How do you grip a surface that mixes flexible, positively charged lysines and arginines with an aspartate and scattered greasy side chains? That is the problem posed by this site on an RNA-binding S4 domain-containing protein from Alphaproteobacteria.

Target sequence: MKPGKTRADVALVDRGLVESRAKAQALLMAGQVFSKEARITKAGQMIGDDQPLRCAASPIHGFPGVG

The starting binder, an antibody Fv: VH: EVQLVESGGGLVQPGGSLRLSCAASGFDLSDYDIHWVRQAPGKGLEWVASIDLETGDTSYADSVKGRFTISADTSKNTAYLQMNSLRAEDTAVYYCAREDYKYIGLFYYFIEYWGQGTLVTVSS VL: DIQMTQSPSSLSASVGDRVTITCRASQSIYDALAWYQQKPGKAPKLLIYSASNLLSGVPSRFSGSRSGTDFTLTISSLQPEDFATYYCQQDYSLPFTFGQGTKVEIK

All structures and binding effects here are computed, not measured. H: and L: mark the binder's heavy and light chains, target residues have no prefix, and numbering runs sequentially along each chain. Each candidate is built from, and compared with, the best design so far: the incumbent.

## Candidate 1: Two tyrosines

Problem: Estimate whether H:Y108F with L:Y30S improves, impairs or maintains binding.

Solution: It likely impairs binding. L:Y30 rests against helix residues V10 and D14 and hydrogen-bonds to D14, whereas serine makes no lasting contact. The neighbouring salt bridge from L:D31 to R21 also disappears. Either ring at H:108 only grazes R21, so suspicion falls on the light-chain swap, though this pair cannot establish that.

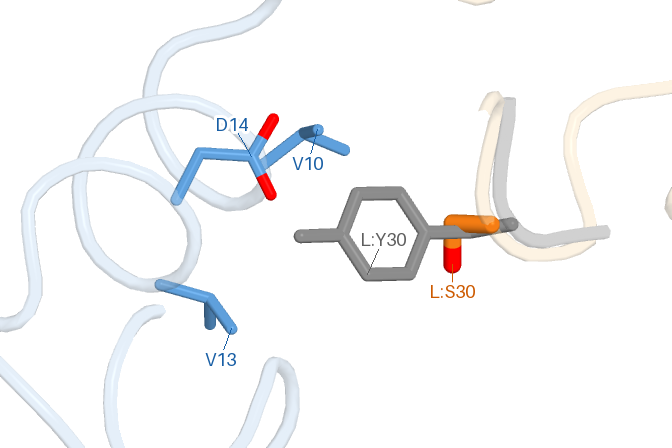
L:Y30S, with the old side chain in gray, the new one in orange, and target residues V10, V13 and D14 in blue. Throughout, dashed lines are the polar contacts of just the one model drawn; the text goes by what most predictions agree on, which may be fewer bonds.

## Candidate 2: A charge in CDR-H3

Problem: Is H:F107R predicted to strengthen or weaken binding?

Solution: Neither; predicted binding stays about the same, and the incumbent remains. Arginine gives up the ring's packing against Q25 and M29 but keeps the backbone hydrogen bond to Q25, suggesting that this packing is dispensable.

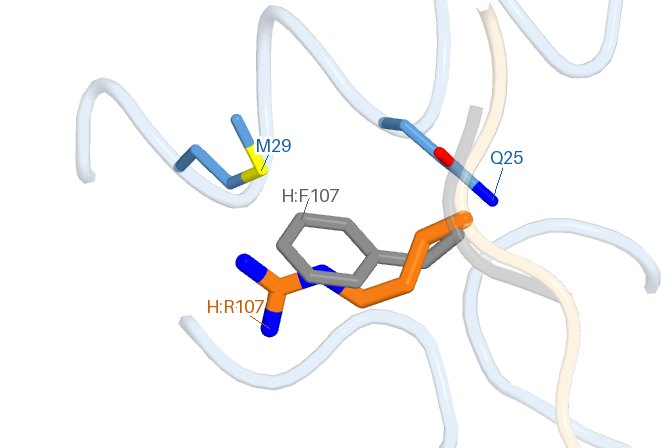
H:F107R beside target residues Q25 and M29.

## Candidate 3: Two light-chain loops

Problem: True or false: L:D31F with L:Y92H would favour binding.

Solution: False; the pair is predicted to disfavour it. Phenylalanine forfeits the salt bridge from L:D31 to R21, while histidine keeps the tyrosine's V10 packing and D14 hydrogen bond but leaves T6. A new salt bridge (H:E54 to K42) and hydrogen bond (L:S93 to T6) apparently fail to compensate. Either swap could be responsible.

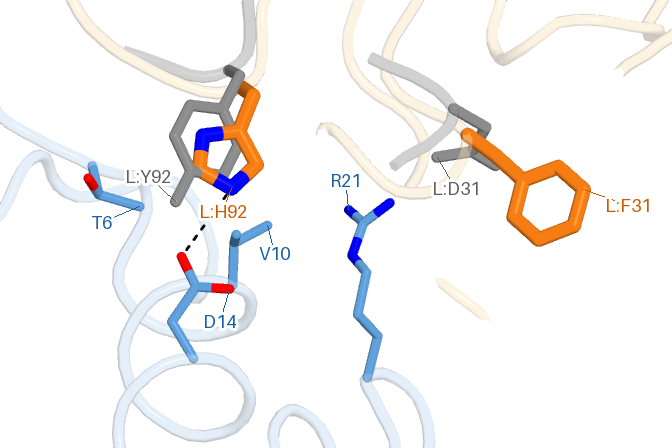
L:Y92H and L:D31F with target residues T6, V10, D14 and R21.

## Candidate 4: A shorter acid and a proline

Problem: Rate H:E54D with L:F96P as positive, negative or null for affinity.

Solution: Strongly negative, most likely. In the incumbent, H:E54 merely brushes K42, while L:F96 lies against M46. The variant cannot be placed reliably on the target. Proline may remove useful packing and distort CDR-L3, but its effect is not isolated.

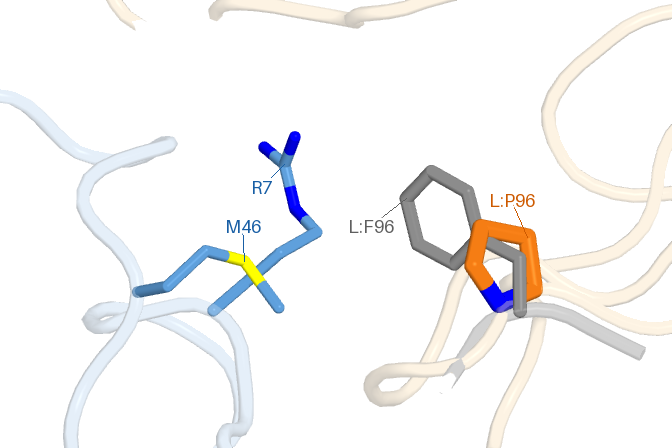
L:F96P near target residues R7 and M46.

## Candidate 5: A longer acid

Problem: Following L:D91E, how does the binder compare with the incumbent?

Solution: It is expected to bind comparably, and the swap is not kept. Glutamate preserves the backbone hydrogen bond to R7 but loses aspartate's salt bridge to it. That bridge may add little, perhaps because H:E99 also pairs with R7.

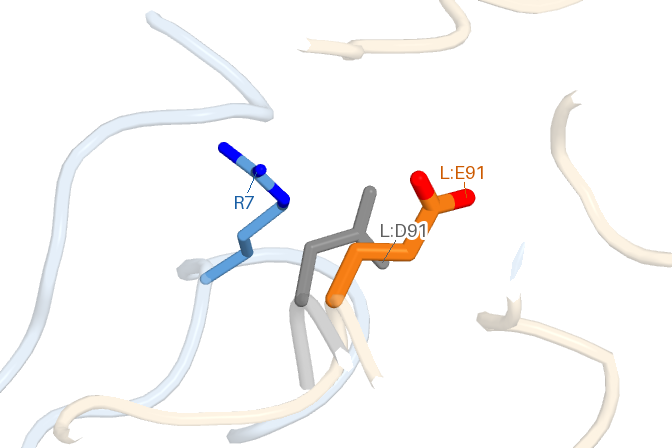
L:D91E beside target residue R7.

## Candidate 6: An acid and a serine

Problem: What's the verdict on H:Y109E with L:Y30S?

Solution: Unfavourable, with far weaker predicted binding. H:Y109 normally lies across R7, A43 and G44 and hydrogen-bonds to the G44 backbone, while L:Y30 covers V10 and D14. Removing both rings plausibly loosens separate parts of the interface, but the variant's placement is too uncertain to show how.

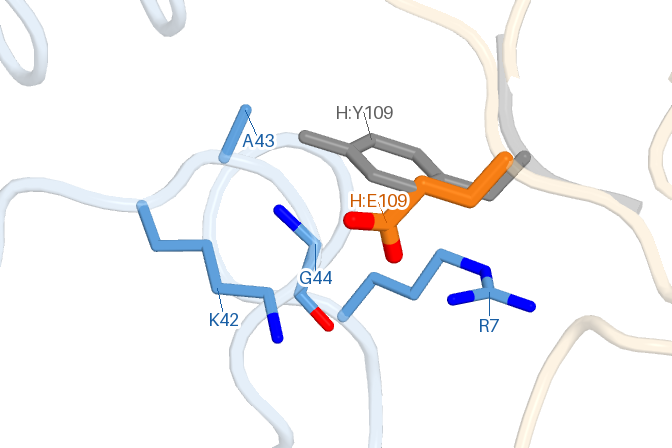
H:Y109E, laid onto the earlier design's pose, with target residues R7, K42, A43 and G44.

## Candidate 7: Serine alone

Problem: Does L:Y30S by itself improve, impair or maintain binding?

Solution: It likely impairs binding. The packing on V10 and D14 and the D14 hydrogen bond vanish again, although H:L106 gains contact with R21. This isolates the cost of the swap: serine has a hydroxyl too, but seems too short to reach the helix.

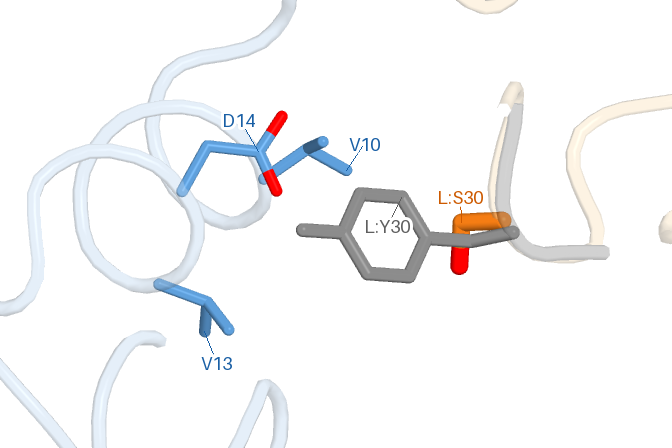
L:Y30S facing target residues V10, V13 and D14.

## Candidate 8: A larger ring

Problem: Is H:F107W predicted to strengthen or weaken binding?

Solution: It is predicted to weaken it. Tryptophan retains the packing and backbone hydrogen bond at Q25 but loses M29. Arginine loses M29 without penalty, so the contacts don't explain this result; the broad, rigid ring may be harder to accommodate.

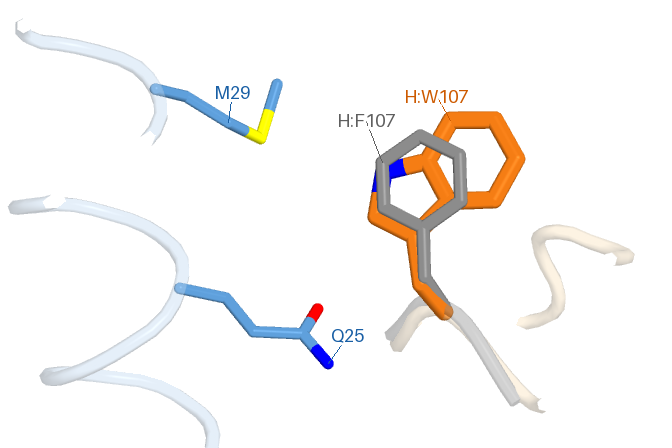
H:F107W with target residues Q25 and M29.

## Candidate 9: Acid to aromatic

Problem: True or false: H:D57Y would favour binding.

Solution: False; it is expected to disfavour binding severely. H:D57 in CDR-H2 forms a salt bridge with K5, on a target strand, and a neutral tyrosine cannot replace that pairing. No trustworthy complex emerges, so lost charge and added bulk both remain possible causes.

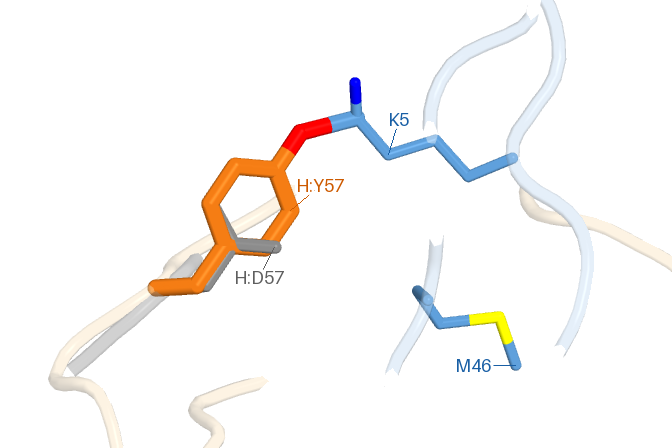
H:D57Y near target residues K5 and M46.

## Candidate 10: Both CDR3 loops

Problem: Rate H:Y109L with L:S93W as positive, negative or null for affinity.

Solution: Very negative, most likely. Leucine lacks the flat ring that H:Y109 lays against R7, as well as its hydroxyl. Tryptophan adds bulk where L:S93 only skims K5 and T6. The modelled arrangement is unreliable, and either swap could be the cause.

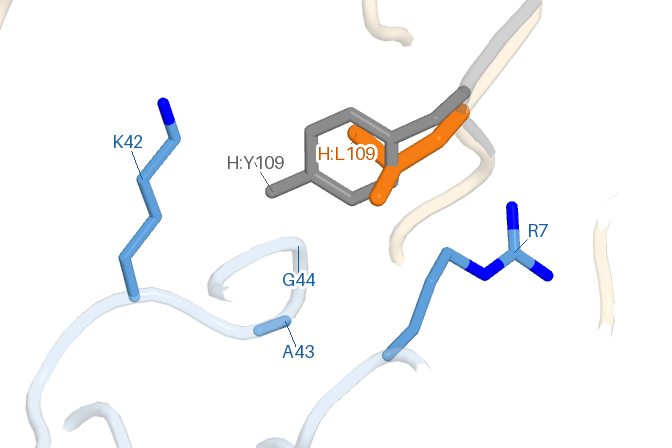
H:Y109L among target residues R7, K42, A43 and G44.

## Candidate 11: Hydroxyl to methyl

Problem: Following H:T55V, how does the binder compare with the incumbent?

Solution: It is predicted to bind better and becomes the new incumbent. Threonine at this CDR-H2 position hardly meets Q45, whereas valine settles against that loop residue. The two are similar in shape, so the extra nonpolar surface probably suits glutamine's methylene groups.

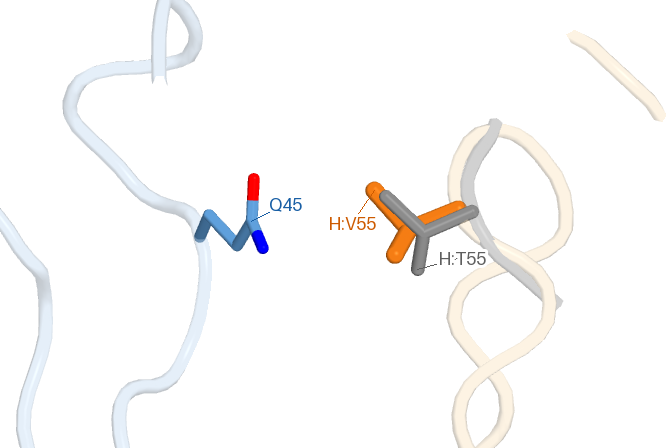
H:T55V beside target residue Q45.

## Candidate 12: Two CDR1 aspartates

Problem: What's the verdict on H:D33R with L:D31L?

Solution: Unfavourable, with weaker computed binding. The salt bridges from H:D33 to K42 and from L:D31 to R21 both go, and leucine finds no stable partner. Arginine reaches M46 and hydrogen-bonds to the G44 backbone, but brings positive charge close to R7 and K42. Repulsion and lost pairing could both contribute.

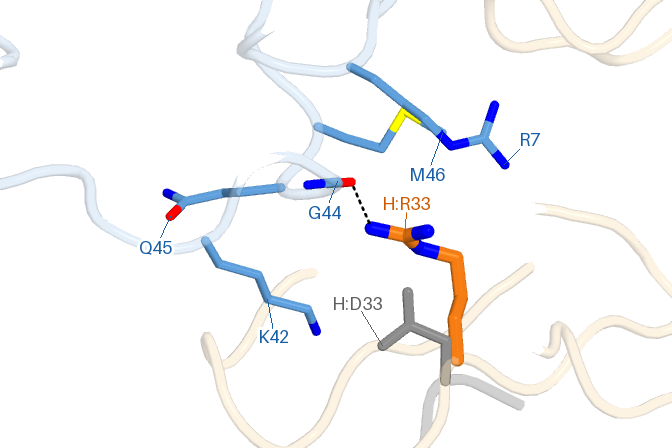
H:D33R with target residues R7, K42, G44, Q45 and M46.

## Candidate 13: Alanine to leucine

Problem: Estimate whether L:A32L improves, impairs or maintains binding.

Solution: It likely improves binding, and joins H:T55V in the incumbent. Alanine in CDR-L1 makes no consistent contact, while leucine just reaches V10 and R21. Meanwhile, H:F107 loses a backbone hydrogen bond to R21. Leucine may fill a gap, though such light contacts hardly explain the gain.

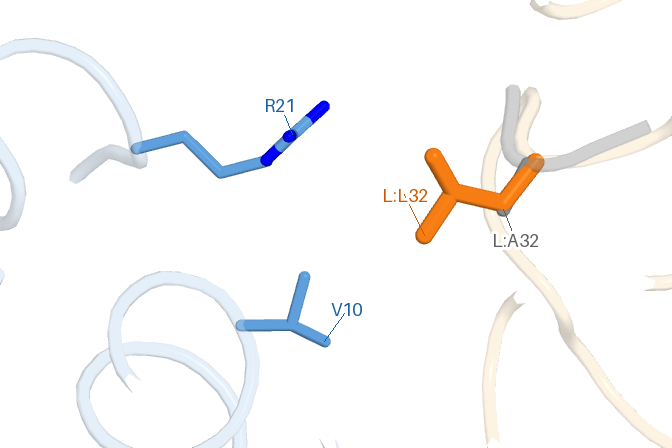
L:A32L near target residues V10 and R21.

## Candidate 14: An isomer and an amide

Problem: Is H:L106I with L:Y92Q predicted to strengthen or weaken binding?

Solution: The pair is predicted to strengthen it, and both swaps carry forward. Isoleucine stays against A22 and Q25 but leaves R21, and H:F107 stops packing against Q25. Glutamine keeps V10, gives up tyrosine's contacts with T6 and D14, and gains a backbone-to-backbone hydrogen bond with R7, while L:S93 now hydrogen-bonds to T6. CDR-L3 may fit the strand better, but neither swap can claim the credit alone.

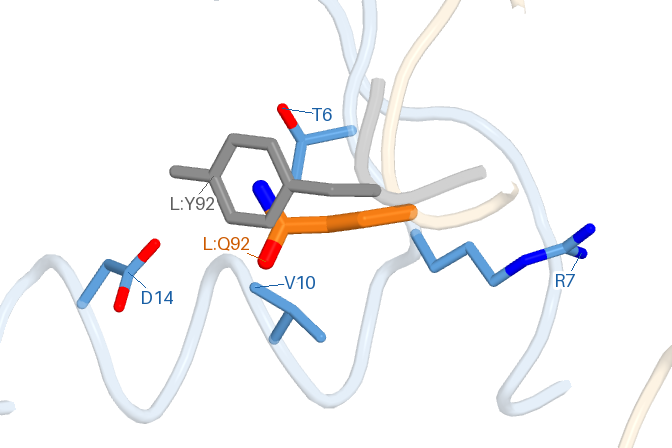
L:Y92Q with target residues T6, R7, V10 and D14.

## Candidate 15: Two heavy-chain loops

Problem: True or false: H:G56D with H:F107I would favour binding.

Solution: False; modelled binding is essentially unaffected, so neither is kept. Neither glycine nor aspartate at H:56 engages the target. Isoleucine at H:107 loses M29 but holds the backbone hydrogen bond to Q25, echoing the arginine swap.

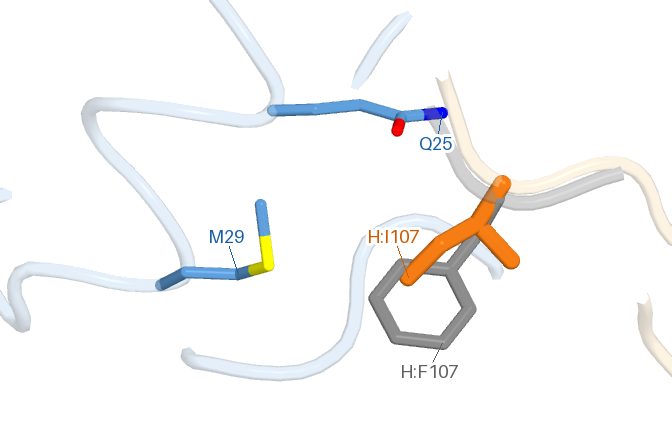
H:F107I beside target residues Q25 and M29.

## Candidate 16: A flexible side chain

Problem: Rate L:L32M as positive, negative or null for affinity.

Solution: Null, most likely, so leucine stays. In this incumbent it leans on R21, and methionine extends that packing to R7 and V10. The cost of ordering a more flexible side chain may cancel the added contact.

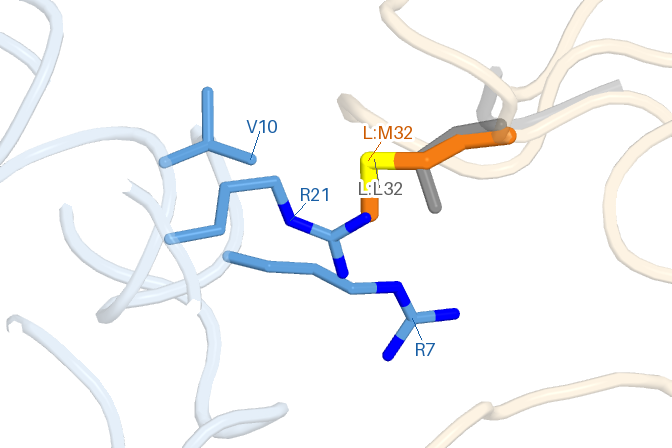
L:L32M with target residues R7, V10 and R21.

## Candidate 17: Tryptophan in CDR-L3

Problem: Following L:D91W, how does the binder compare with the incumbent?

Solution: It is expected to bind worse. The backbone hydrogen bond to R7 survives, L:F96 gains packing on R7, and H:F107 regains contacts with R21 and Q25. However, H:T58 loses its backbone hydrogen bond to K5, H:Y109 leaves A43, and L:Y30 leaves V13. The bulky ring may shift the whole interface.

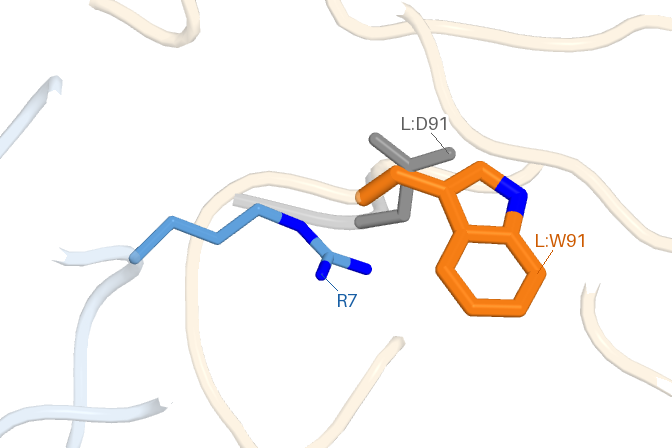
L:D91W beside target residue R7.

## Candidate 18: Smaller side chains

Problem: What's the verdict on L:L94S with L:F96V?

Solution: Unfavourable, with much weaker predicted binding. Serine keeps the backbone pairing with K5 but loses leucine's packing on K5 and M46, and valine lacks phenylalanine's contact with M46. Together, the swaps probably strip the hydrophobic cover from this methionine.

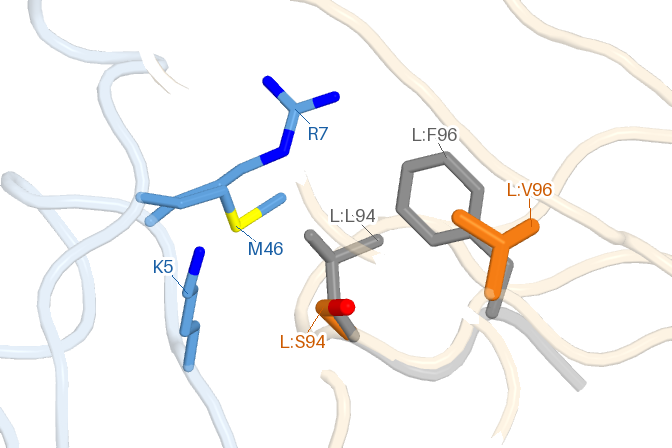
L:L94S and L:F96V with target residues K5, R7 and M46.

## What this target wants

The best design carries H:T55V, H:L106I, L:A32L and L:Y92Q, and is predicted to bind far better than the start.

Final sequence: VH: EVQLVESGGGLVQPGGSLRLSCAASGFDLSDYDIHWVRQAPGKGLEWVASIDLEVGDTSYADSVKGRFTISADTSKNTAYLQMNSLRAEDTAVYYCAREDYKYIGIFYYFIEYWGQGTLVTVSS VL: DIQMTQSPSSLSASVGDRVTITCRASQSIYDLLAWYQQKPGKAPKLLIYSASNLLSGVPSRFSGSRSGTDFTLTISSLQPEDFATYYCQQDQSLPFTFGQGTKVEIK

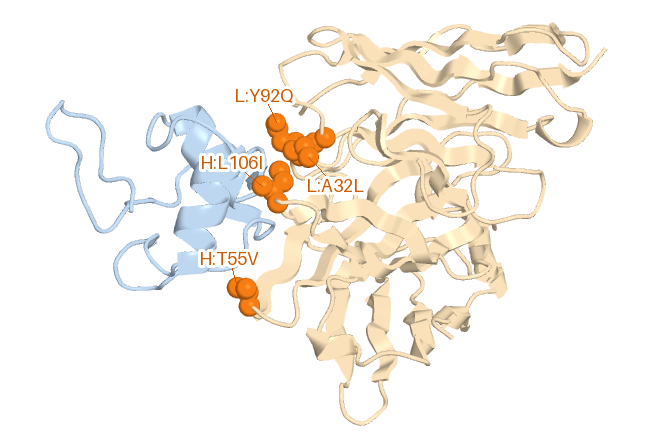
The final complex, with the target in pale blue, the binder in pale orange, and side chains that differ from the start as orange spheres.

The predictions favour acids facing the target's positive charges. The clearest case is H:D57 at K5. H:D33 at K42 and L:D31 at R21 have support only from paired swaps, while the bridges from H:D52 and H:E99 are untested.

They also favour tyrosine at L:30, against V10 and D14. Paired swaps suggest keeping tyrosine at H:109, over R7 and G44, and large hydrophobic residues at L:94 and L:96, around M46. Moderate nonpolar side chains suit H:55 beside Q45 and L:32 beside R21, and H:I106 with L:Q92 is favoured as a pair.

H:107 and L:91 hydrogen-bond through their backbones and tolerate some change, but tryptophan is disfavoured at both. Beyond that, the predictions argue against placing positive charge near R7 and K42, shrinking the main packing residues, or assuming that extra contact means tighter binding.